# A nanobody on the helical face of a sigma factor

A lone tryptophan, accompanied by several phenylalanines and a scattering of polar and charged residues, marked one helical face of the target, a Sigma-70 family RNA polymerase sigma factor.

Target sequence: MNNVCEDQVFSSIFRANSKTIFNYIYYKFGNEEKASDAVQEAFVKLWENCEKVLPEKAKSYLYTVANNLYLNVIKAEKVRLKYAKPTLEHSNESPEFLLEEKEYKAKLDKALNDLPENQRITFLLNRIDGKKYAEIAEMEGVSVKAIEKRMHLALKRLREQIDGI

Starting nanobody: QVQLVESGGGLVQPGGSLRLSCAASGRIPRGDVINWVRQPPGKGLEWVSGILWSLPAIVYADSVEGRFTIIRDNDKKMVYLQMTSLKTEDTAVYYCAKDPFFGEPSRPDHWSEGQGTQVTVSS

Predicted structure:
């Protein structure tokens, strides 16, 4: 049987994906507690459906469940969630980024807050979390071409506000 | 509010074995992670292993994989850390703590606020 119901298979999937899914949902919710709850619920649902999910499809299944939880929260709360600032532990800042770090970070935070949500999330996943466009496309359920466009637009808008980005 | 209490530490020789216990008072939510962390003398906290409370996910730090086994008993509200092939560098105060995910305590000082249980590995 080629499914997720073996403990070693499930544990391997959790080990490989739990932090990535947390970061993804955190960027969407802007709330650490809600992101933690969504990660936990996504893995509960994977386990409940483990006989129906192929191991190689588990990653996309988890993102689908987590994104559905996000959409349900948006609908129920009828509010726009604010972007979540990544922690320094989740990013690899370059030496140039460290120059006048406090002032530069404030400008970047403001510019990111002004982006449309889909552009902000794509930028954060690629530039802070190091996710490739193909992986982001899978996470969002869109084409790689759509991710390329989101990234292009995000960079264009950020460069209008921030020199050297 | 769940409280976690560690026990089972002691003095052992290198190569020896020891089993730590983590007893929960109260209900542990199904999706919570129970982690073992340790604080070696004069150093900060180091994550050791974690287990999901109601799901079959277990993760170990590289330094202990193959030597330590984390085990849960949901009926008794217990998590255990079975340690074998102990080394002097395993000497530390060991804590168990609840956290949203493996390997990154959200509030490190919170995780070490309990009593912990001392493990000493020496000749």
């Amino acid at each position: 049987m080629n499914n997720v119901c073996e403990d070693q298979v499930f544990s391997s999937i959790f080990r490989a994906n739990s932090k990535t899914i947390f970061n993804y949902i955190y960027y969407k919710f802007g709330n650490e507690e809600k992101a933690s709850d969504a990660v936990q619920e996504a893995f509960v649902k994977l386990w409940e459906n483990c006989e129906k999910v192929l191991p190689e499809k588990a990653k996309s299944y988890l993102y689908t469940v987590a994104n559905n939880l996000y959409l349900n929260v948006i609908k129920a709360e009828k509010v726009r969630l604010k972007y979540a600032k990544p922690t320094l532990e989740h990013s690899n800042e370059s030496p140039e980024f460290l120059l006048e770090e406090k002032e530069y970070k404030a400008k970047l935070d403001k510019a990111l807050n002004d982006l449309p949500e889909n552009q902000r999330i794509t930028f954060l996943l690629n530039r802070i979390d190091g996710k490739k466009y193909a992986e982001i496309a899978e996470m969002e359920g869109v084409s790689v071409k759509a991710i390329e466009k989101r990234m292009h637009l995000a960079l264009k808008r950020l460069r209008e506000q921030i020199d050297g980005i | 509010q769940v409280q976690l209490v560690e026990s089972g530490g002691g003095l052992v020789q290198p190569g020896g074995s020891l089993r730590l216990s983590c007893a929960a008072s109260g209900r542990i939510p199904r999706g919570d992670v129970i982690n073992w962390v340790r604080q070696p003398p004069g150093k900060g906290l180091e994550w050791v292993s974690g287990i999901l409370w109601s799901l079959p996910a277990i993760v170990y730090a590289d330094s202990v994989e193959g030597r330590f086994t984390i085990i849960r008993d949901n009926d008794k509200k217990m998590v255990y850390l079975q340690m074998t092939s102990l080394k002097t560098e395993d000497t530390a105060v060991y804590y168990c703590a609840k956290d949203p995910f493996f390997g990154e305590p959200s509030r490190p000082d919170h995780w070490s606020e309990g009593q912990g249980t001392q493990v000493t590995v020496s000749s």

All structures and effects on binding described here were computed, and none was tested by experiment. Each trial altered the working design, the best variant up to that point, and was compared with it. Numbering runs sequentially along each chain, without an antibody scheme.

## The second and third binding loops

In the first trial, L52N lowered predicted binding. Neither this variant nor the starting nanobody could be placed reliably on the target, so no contact explained the cost of exchanging leucine for a polar amide.

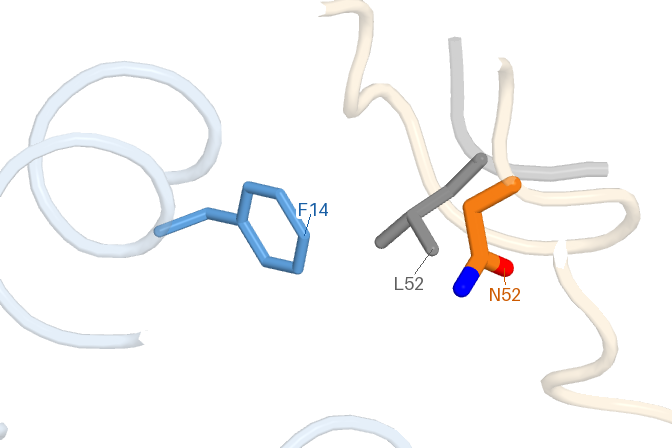
L52N is shown beside target F14, with the old side chain gray, the new one orange and the target residue blue. The close-ups each come from a single predicted structure, whose polar contacts are dashed; the text follows the consensus of the predictions, so the two can differ.

Introduced into the starting design, P56K produced a loss in modeled binding. A flexible, charged lysine replaced a rigid proline in the second loop, but the pose remained too uncertain to show why this mattered.

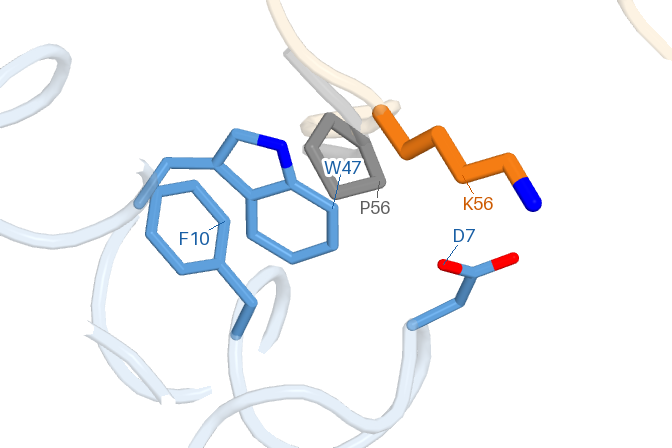
P56K is shown with target D7, F10 and W47.

In a word, the prediction for L52Y/A57N/F101L was worse. Two second-loop side chains grew larger and more polar, while the third loop lost an aromatic ring. With no dependable pose, their effects could not be separated.

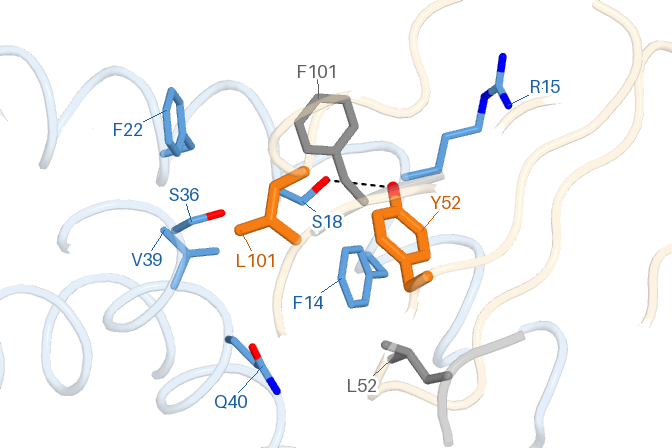
F101L and L52Y are shown with target F14, R15, S18, F22, S36, V39 and Q40.

Here F102W raised predicted binding. The nanobody now took a defined pose, with the third-loop tryptophan lying against target F14 and R15. A broad indole can pack against both a phenyl ring and an arginine, which may have helped. The substitution was carried forward.

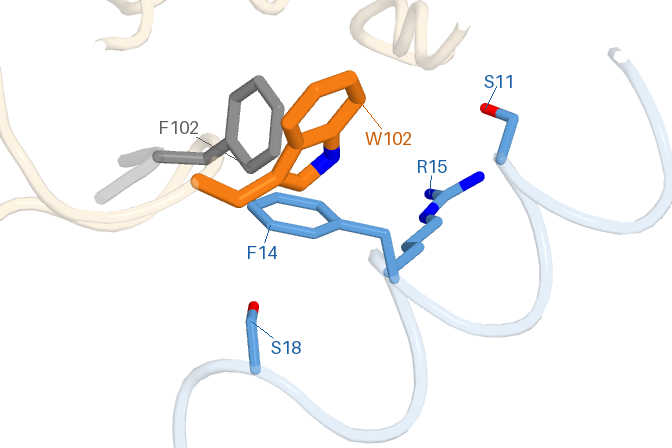
F102W is shown with target S11, F14, R15 and S18.

## Around target Q40 and F14

Added to the working design, D32L produced a gain in modeled binding and was kept. The first-loop aspartate had formed a hydrogen bond to target Q40, which leucine only grazed, but neighboring binder V33 now packed against target F14. Shedding a charge that is costly to shield from water, together with this new packing, plausibly outweighed the lost bond.

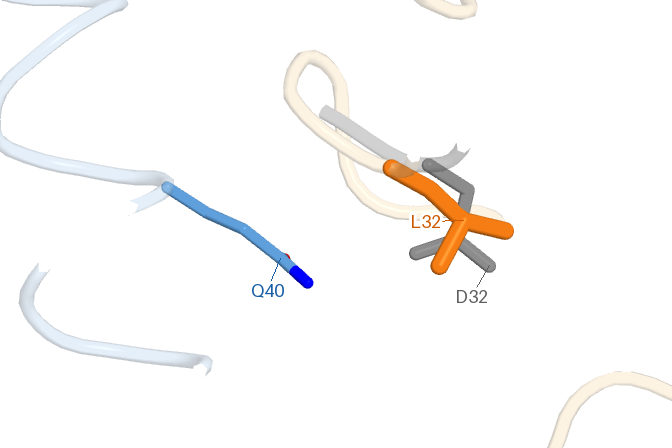
D32L is shown beside target Q40.

The computed verdict on L52T/W102F/R107N was far better. The smaller threonine preserved leucine's contact with target F14. Binder W102 had by then only brushed target S18 and K19, whereas the restored phenylalanine lay against F14 and R15. Position 107 exchanged packing against target H90 for a hydrogen bond to target E32.

Elsewhere, the backbone of binder L32 gained a hydrogen bond to target Q40, and binder P100 reached target V39. The loops seemed to fit better together, although no single substitution could take the credit. All three entered the working design, undoing F102W.

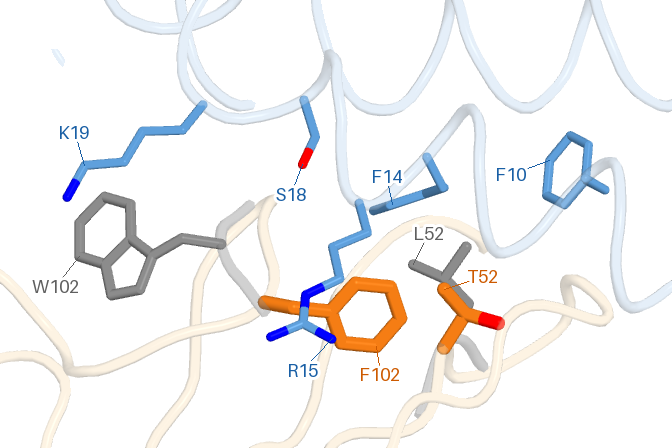
W102F and L52T are shown with target F10, F14, R15, S18 and K19.

Here T52D/P100L/N107R sharply lowered predicted binding. Aspartate put a charge against the nonpolar ring of target F14. Leucine kept proline's contacts with target F22 and S36 but lost V39 and Q40, and the backbone bond from binder L32 disappeared. Binder R30 left target V44 and E48 for a salt bridge with E41.

Binder R107 did pair with target E32, and binder L55 reached target F14, but these gains evidently did not compensate. The individual contributions remained unresolved.

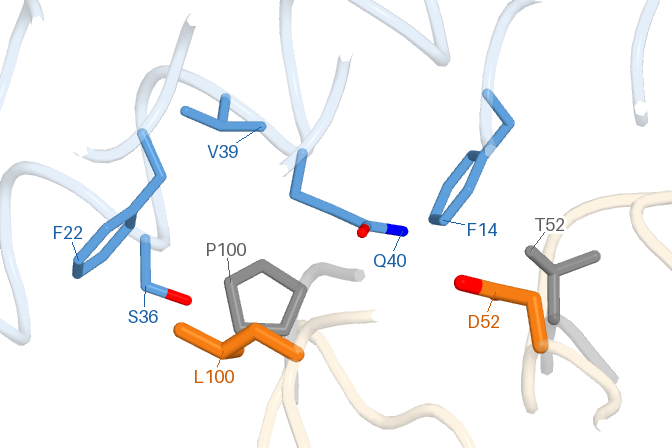
P100L and T52D are shown with target F14, F22, S36, V39 and Q40.

## The helix bearing target V44 and W47

Introduced into the working design, P29H/G31F/A57G produced a large loss in expected binding. Binder P29 had skimmed target Q40, and binder G31 had lightly met F14, Q40 and V44. Binder A57 had nestled against target F10, S11 and F14. The variant had no reliable pose. Crowding in the first loop, altered backbone flexibility or loss of the alanine methyl could each have contributed.

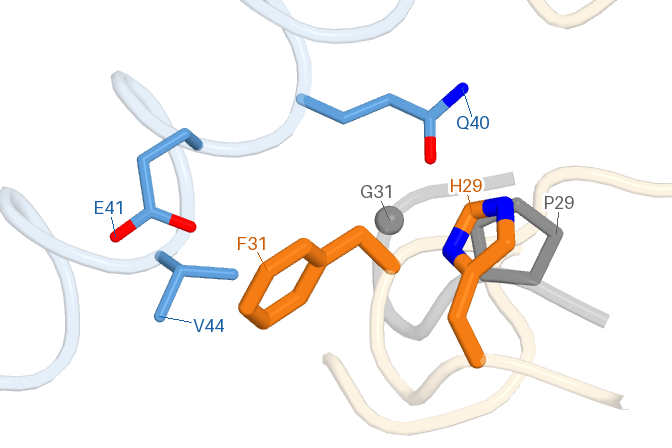
G31F and P29H are shown with target Q40, E41 and V44.

The prediction for R30G/L55K/F102M was, in short, far worse. Glycine removed an arginine that had packed against target V44 and formed a salt bridge with E48. Lysine brought charge where leucine had sat among target F10, F43, V44 and W47, and methionine replaced the ring facing target F14 and R15. The model no longer settled on a pose, and any of these substitutions might have been responsible.

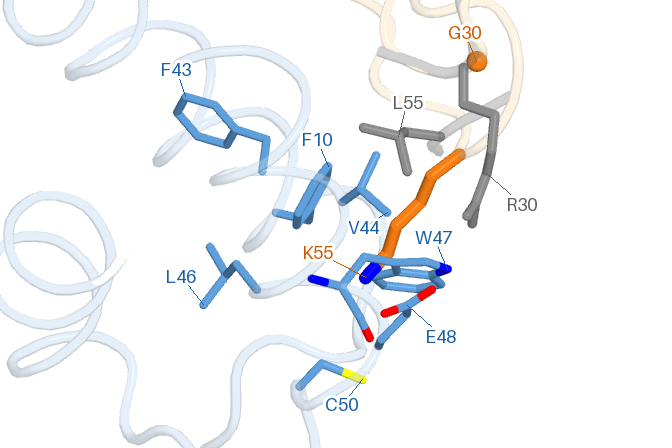
L55K and R30G, laid onto the earlier design's pose, are shown with target residues including F10, F43, V44, W47 and E48.

## The patch around target F22

Here F101R reduced modeled binding. The binder's phenylalanine had spanned target S18, K19 and F22, while arginine retained only F22, and binder P100 lost target V39. Binder E104 gained packing and a salt bridge with target K19, but the patch appeared to prefer a broad, neutral ring at position 101.

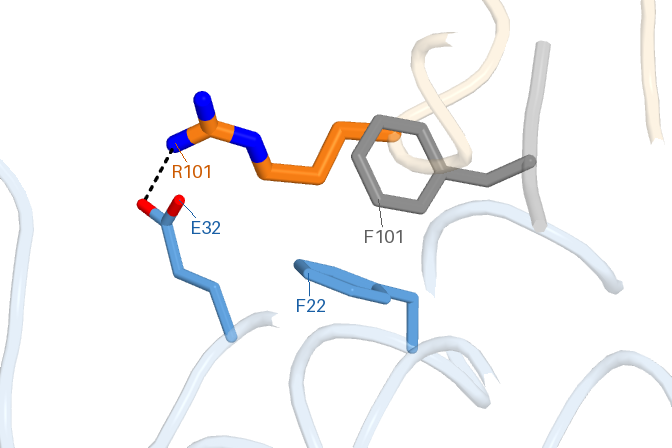
F101R is shown with target F22 and E32, with the old binder laid onto the new pose.

## The second loop along target F10 and S11

Placed in the working design, I58Y produced essentially no net change in predicted binding and was not kept. Both residues formed a hydrogen bond to target S11 through the backbone, which probably explained why the side chain mattered little.

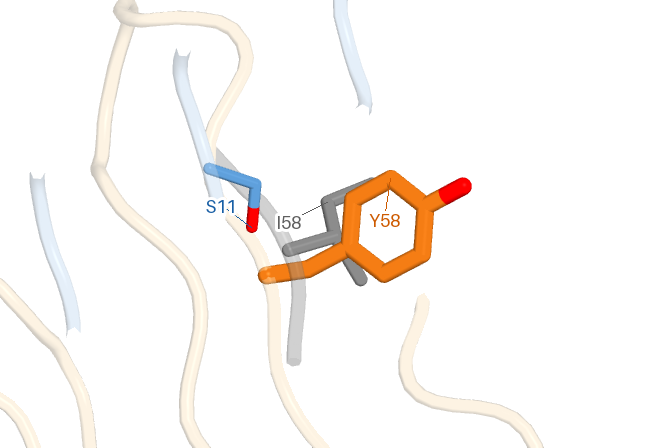
I58Y is shown beside target S11.

In a word, the computed effect of L55I was neutral. Isoleucine kept leucine's contacts with target F10, F43, V44 and W47 and added F14. This hydrophobic cluster seemed to accept either isomer, and the extra contact brought no clear advantage. Leucine stayed.

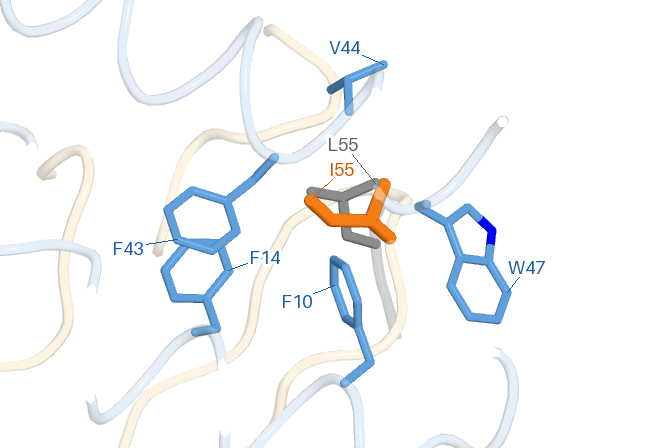
L55I is shown among target F10, F14, F43, V44 and W47.

Here P56K, now tried in a design with a defined pose, greatly lowered predicted binding. Lysine preserved the packing against target D7 and W47 and the backbone bond to S11, but lost F10. Proline's compact ring probably both fitted that aromatic surface and restrained the loop, a reading consistent with the earlier P56K trial.

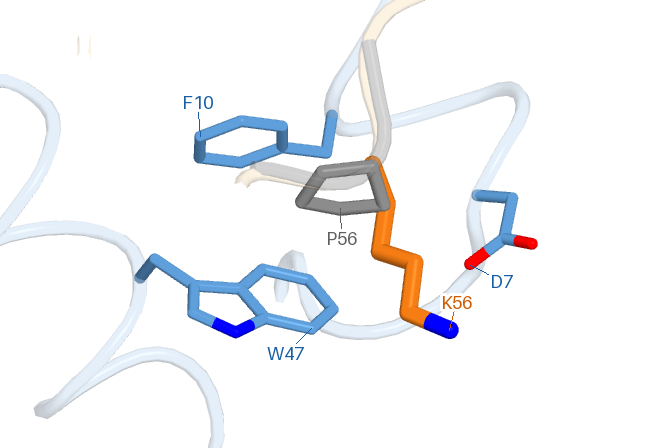
P56K is shown against target D7, F10 and W47.

Introduced into the working design, A57Q produced a steep loss in modeled binding. Glutamine still touched target F10, S11 and F14, but other contacts shifted. Binder I58 and L32 lost their backbone bonds to target S11 and Q40, binder P100 lost target V39, and binder R30 gained a salt bridge to target E41. The longer side chain likely wedged apart surfaces that alanine had allowed to meet.

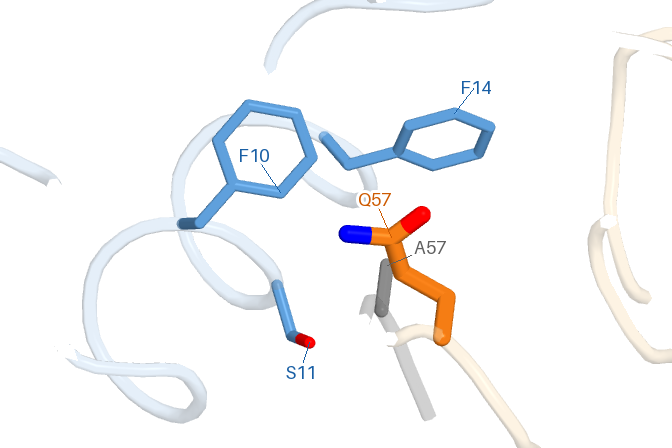
A57Q is shown with target F10, S11 and F14.

Put briefly, V59P was predicted to be much worse. Valine had rested against target R15, and with proline the nanobody could not be positioned with confidence. Proline lacks an amide hydrogen and restricts backbone angles, so it may have distorted the strand that carried binder I58.

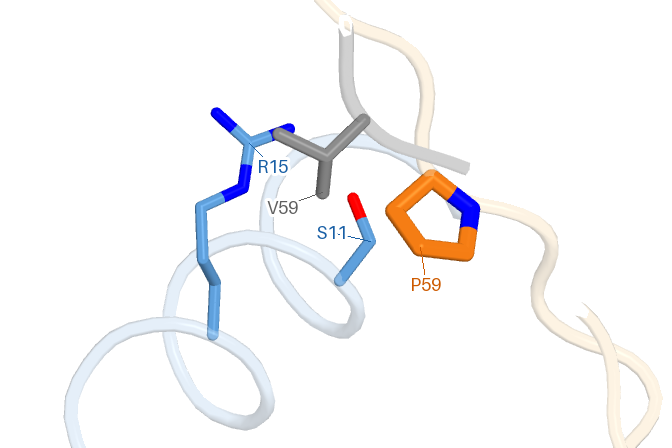
V59P is shown with target S11 and R15.

## The first loop beside target Q40

Here L32F lowered expected binding. The backbone hydrogen bond to target Q40 gave way to a glancing contact, and binder P100 lost target V39. Since leucine had also outranked aspartate, this position appeared to suit a nonpolar side chain of moderate size.

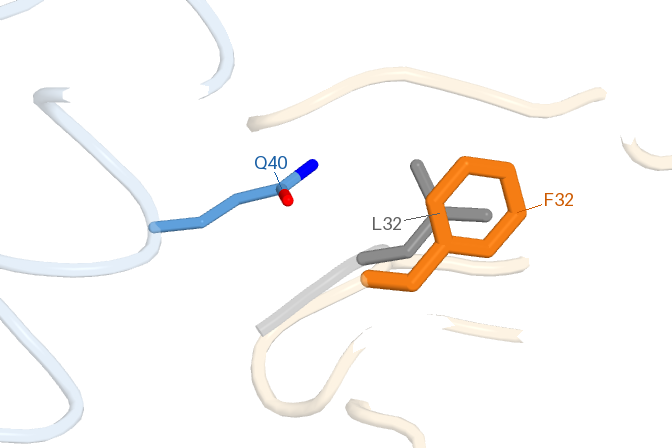
L32F is shown beside target Q40.

## The assembled interface

The best design overall came from the sixth trial and differed from the start by D32L/L52T/R107N. Its predicted binding was far better than that of the starting nanobody, although confidence in the modeled interface was only moderate.

Final sequence: QVQLVESGGGLVQPGGSLRLSCAASGRIPRGLVINWVRQPPGKGLEWVSGITWSLPAIVYADSVEGRFTIIRDNDKKMVYLQMTSLKTEDTAVYYCAKDPFFGEPSNPDHWSEGQGTQVTVSS

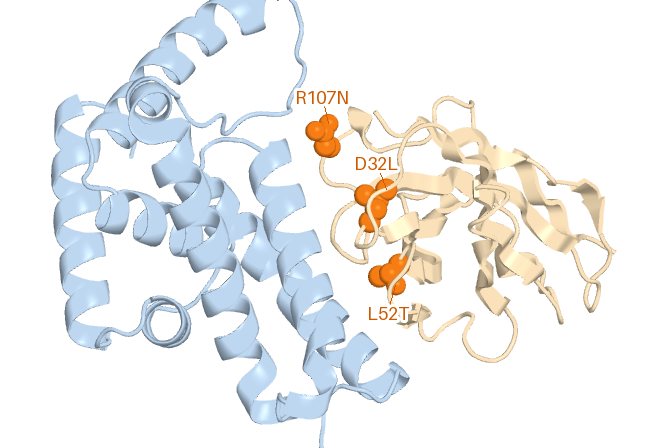
The whole final complex is shown with the target pale blue, the binder pale orange and the side chains that differ from the start as orange spheres.

The predictions favored a compact second loop against the target's aromatic cluster of F10, F14, F43 and W47. On the binder, that meant leucine or isoleucine at 55, proline at 56 and a small alanine at 57, followed by a backbone bond from 58 to target S11 and valine at 59. In the third loop, P100 and aromatic F101 covered the patch around target F22, while a ring at 102 met target F14 and R15. Leucine was preferred at binder position 32.

Polar contacts completed the site, with binder R30 paired to target E48 and binder N107 and H110 hydrogen-bonded to target E32. Binder T52 and N107 were favored only as part of a joint change.

The predictions argued against lysine at binder position 56, arginine at 101, a long side chain at 57, proline at 59, and aspartate or phenylalanine at 32. New salt bridges did not rescue variants that had given up close packing or backbone hydrogen bonds.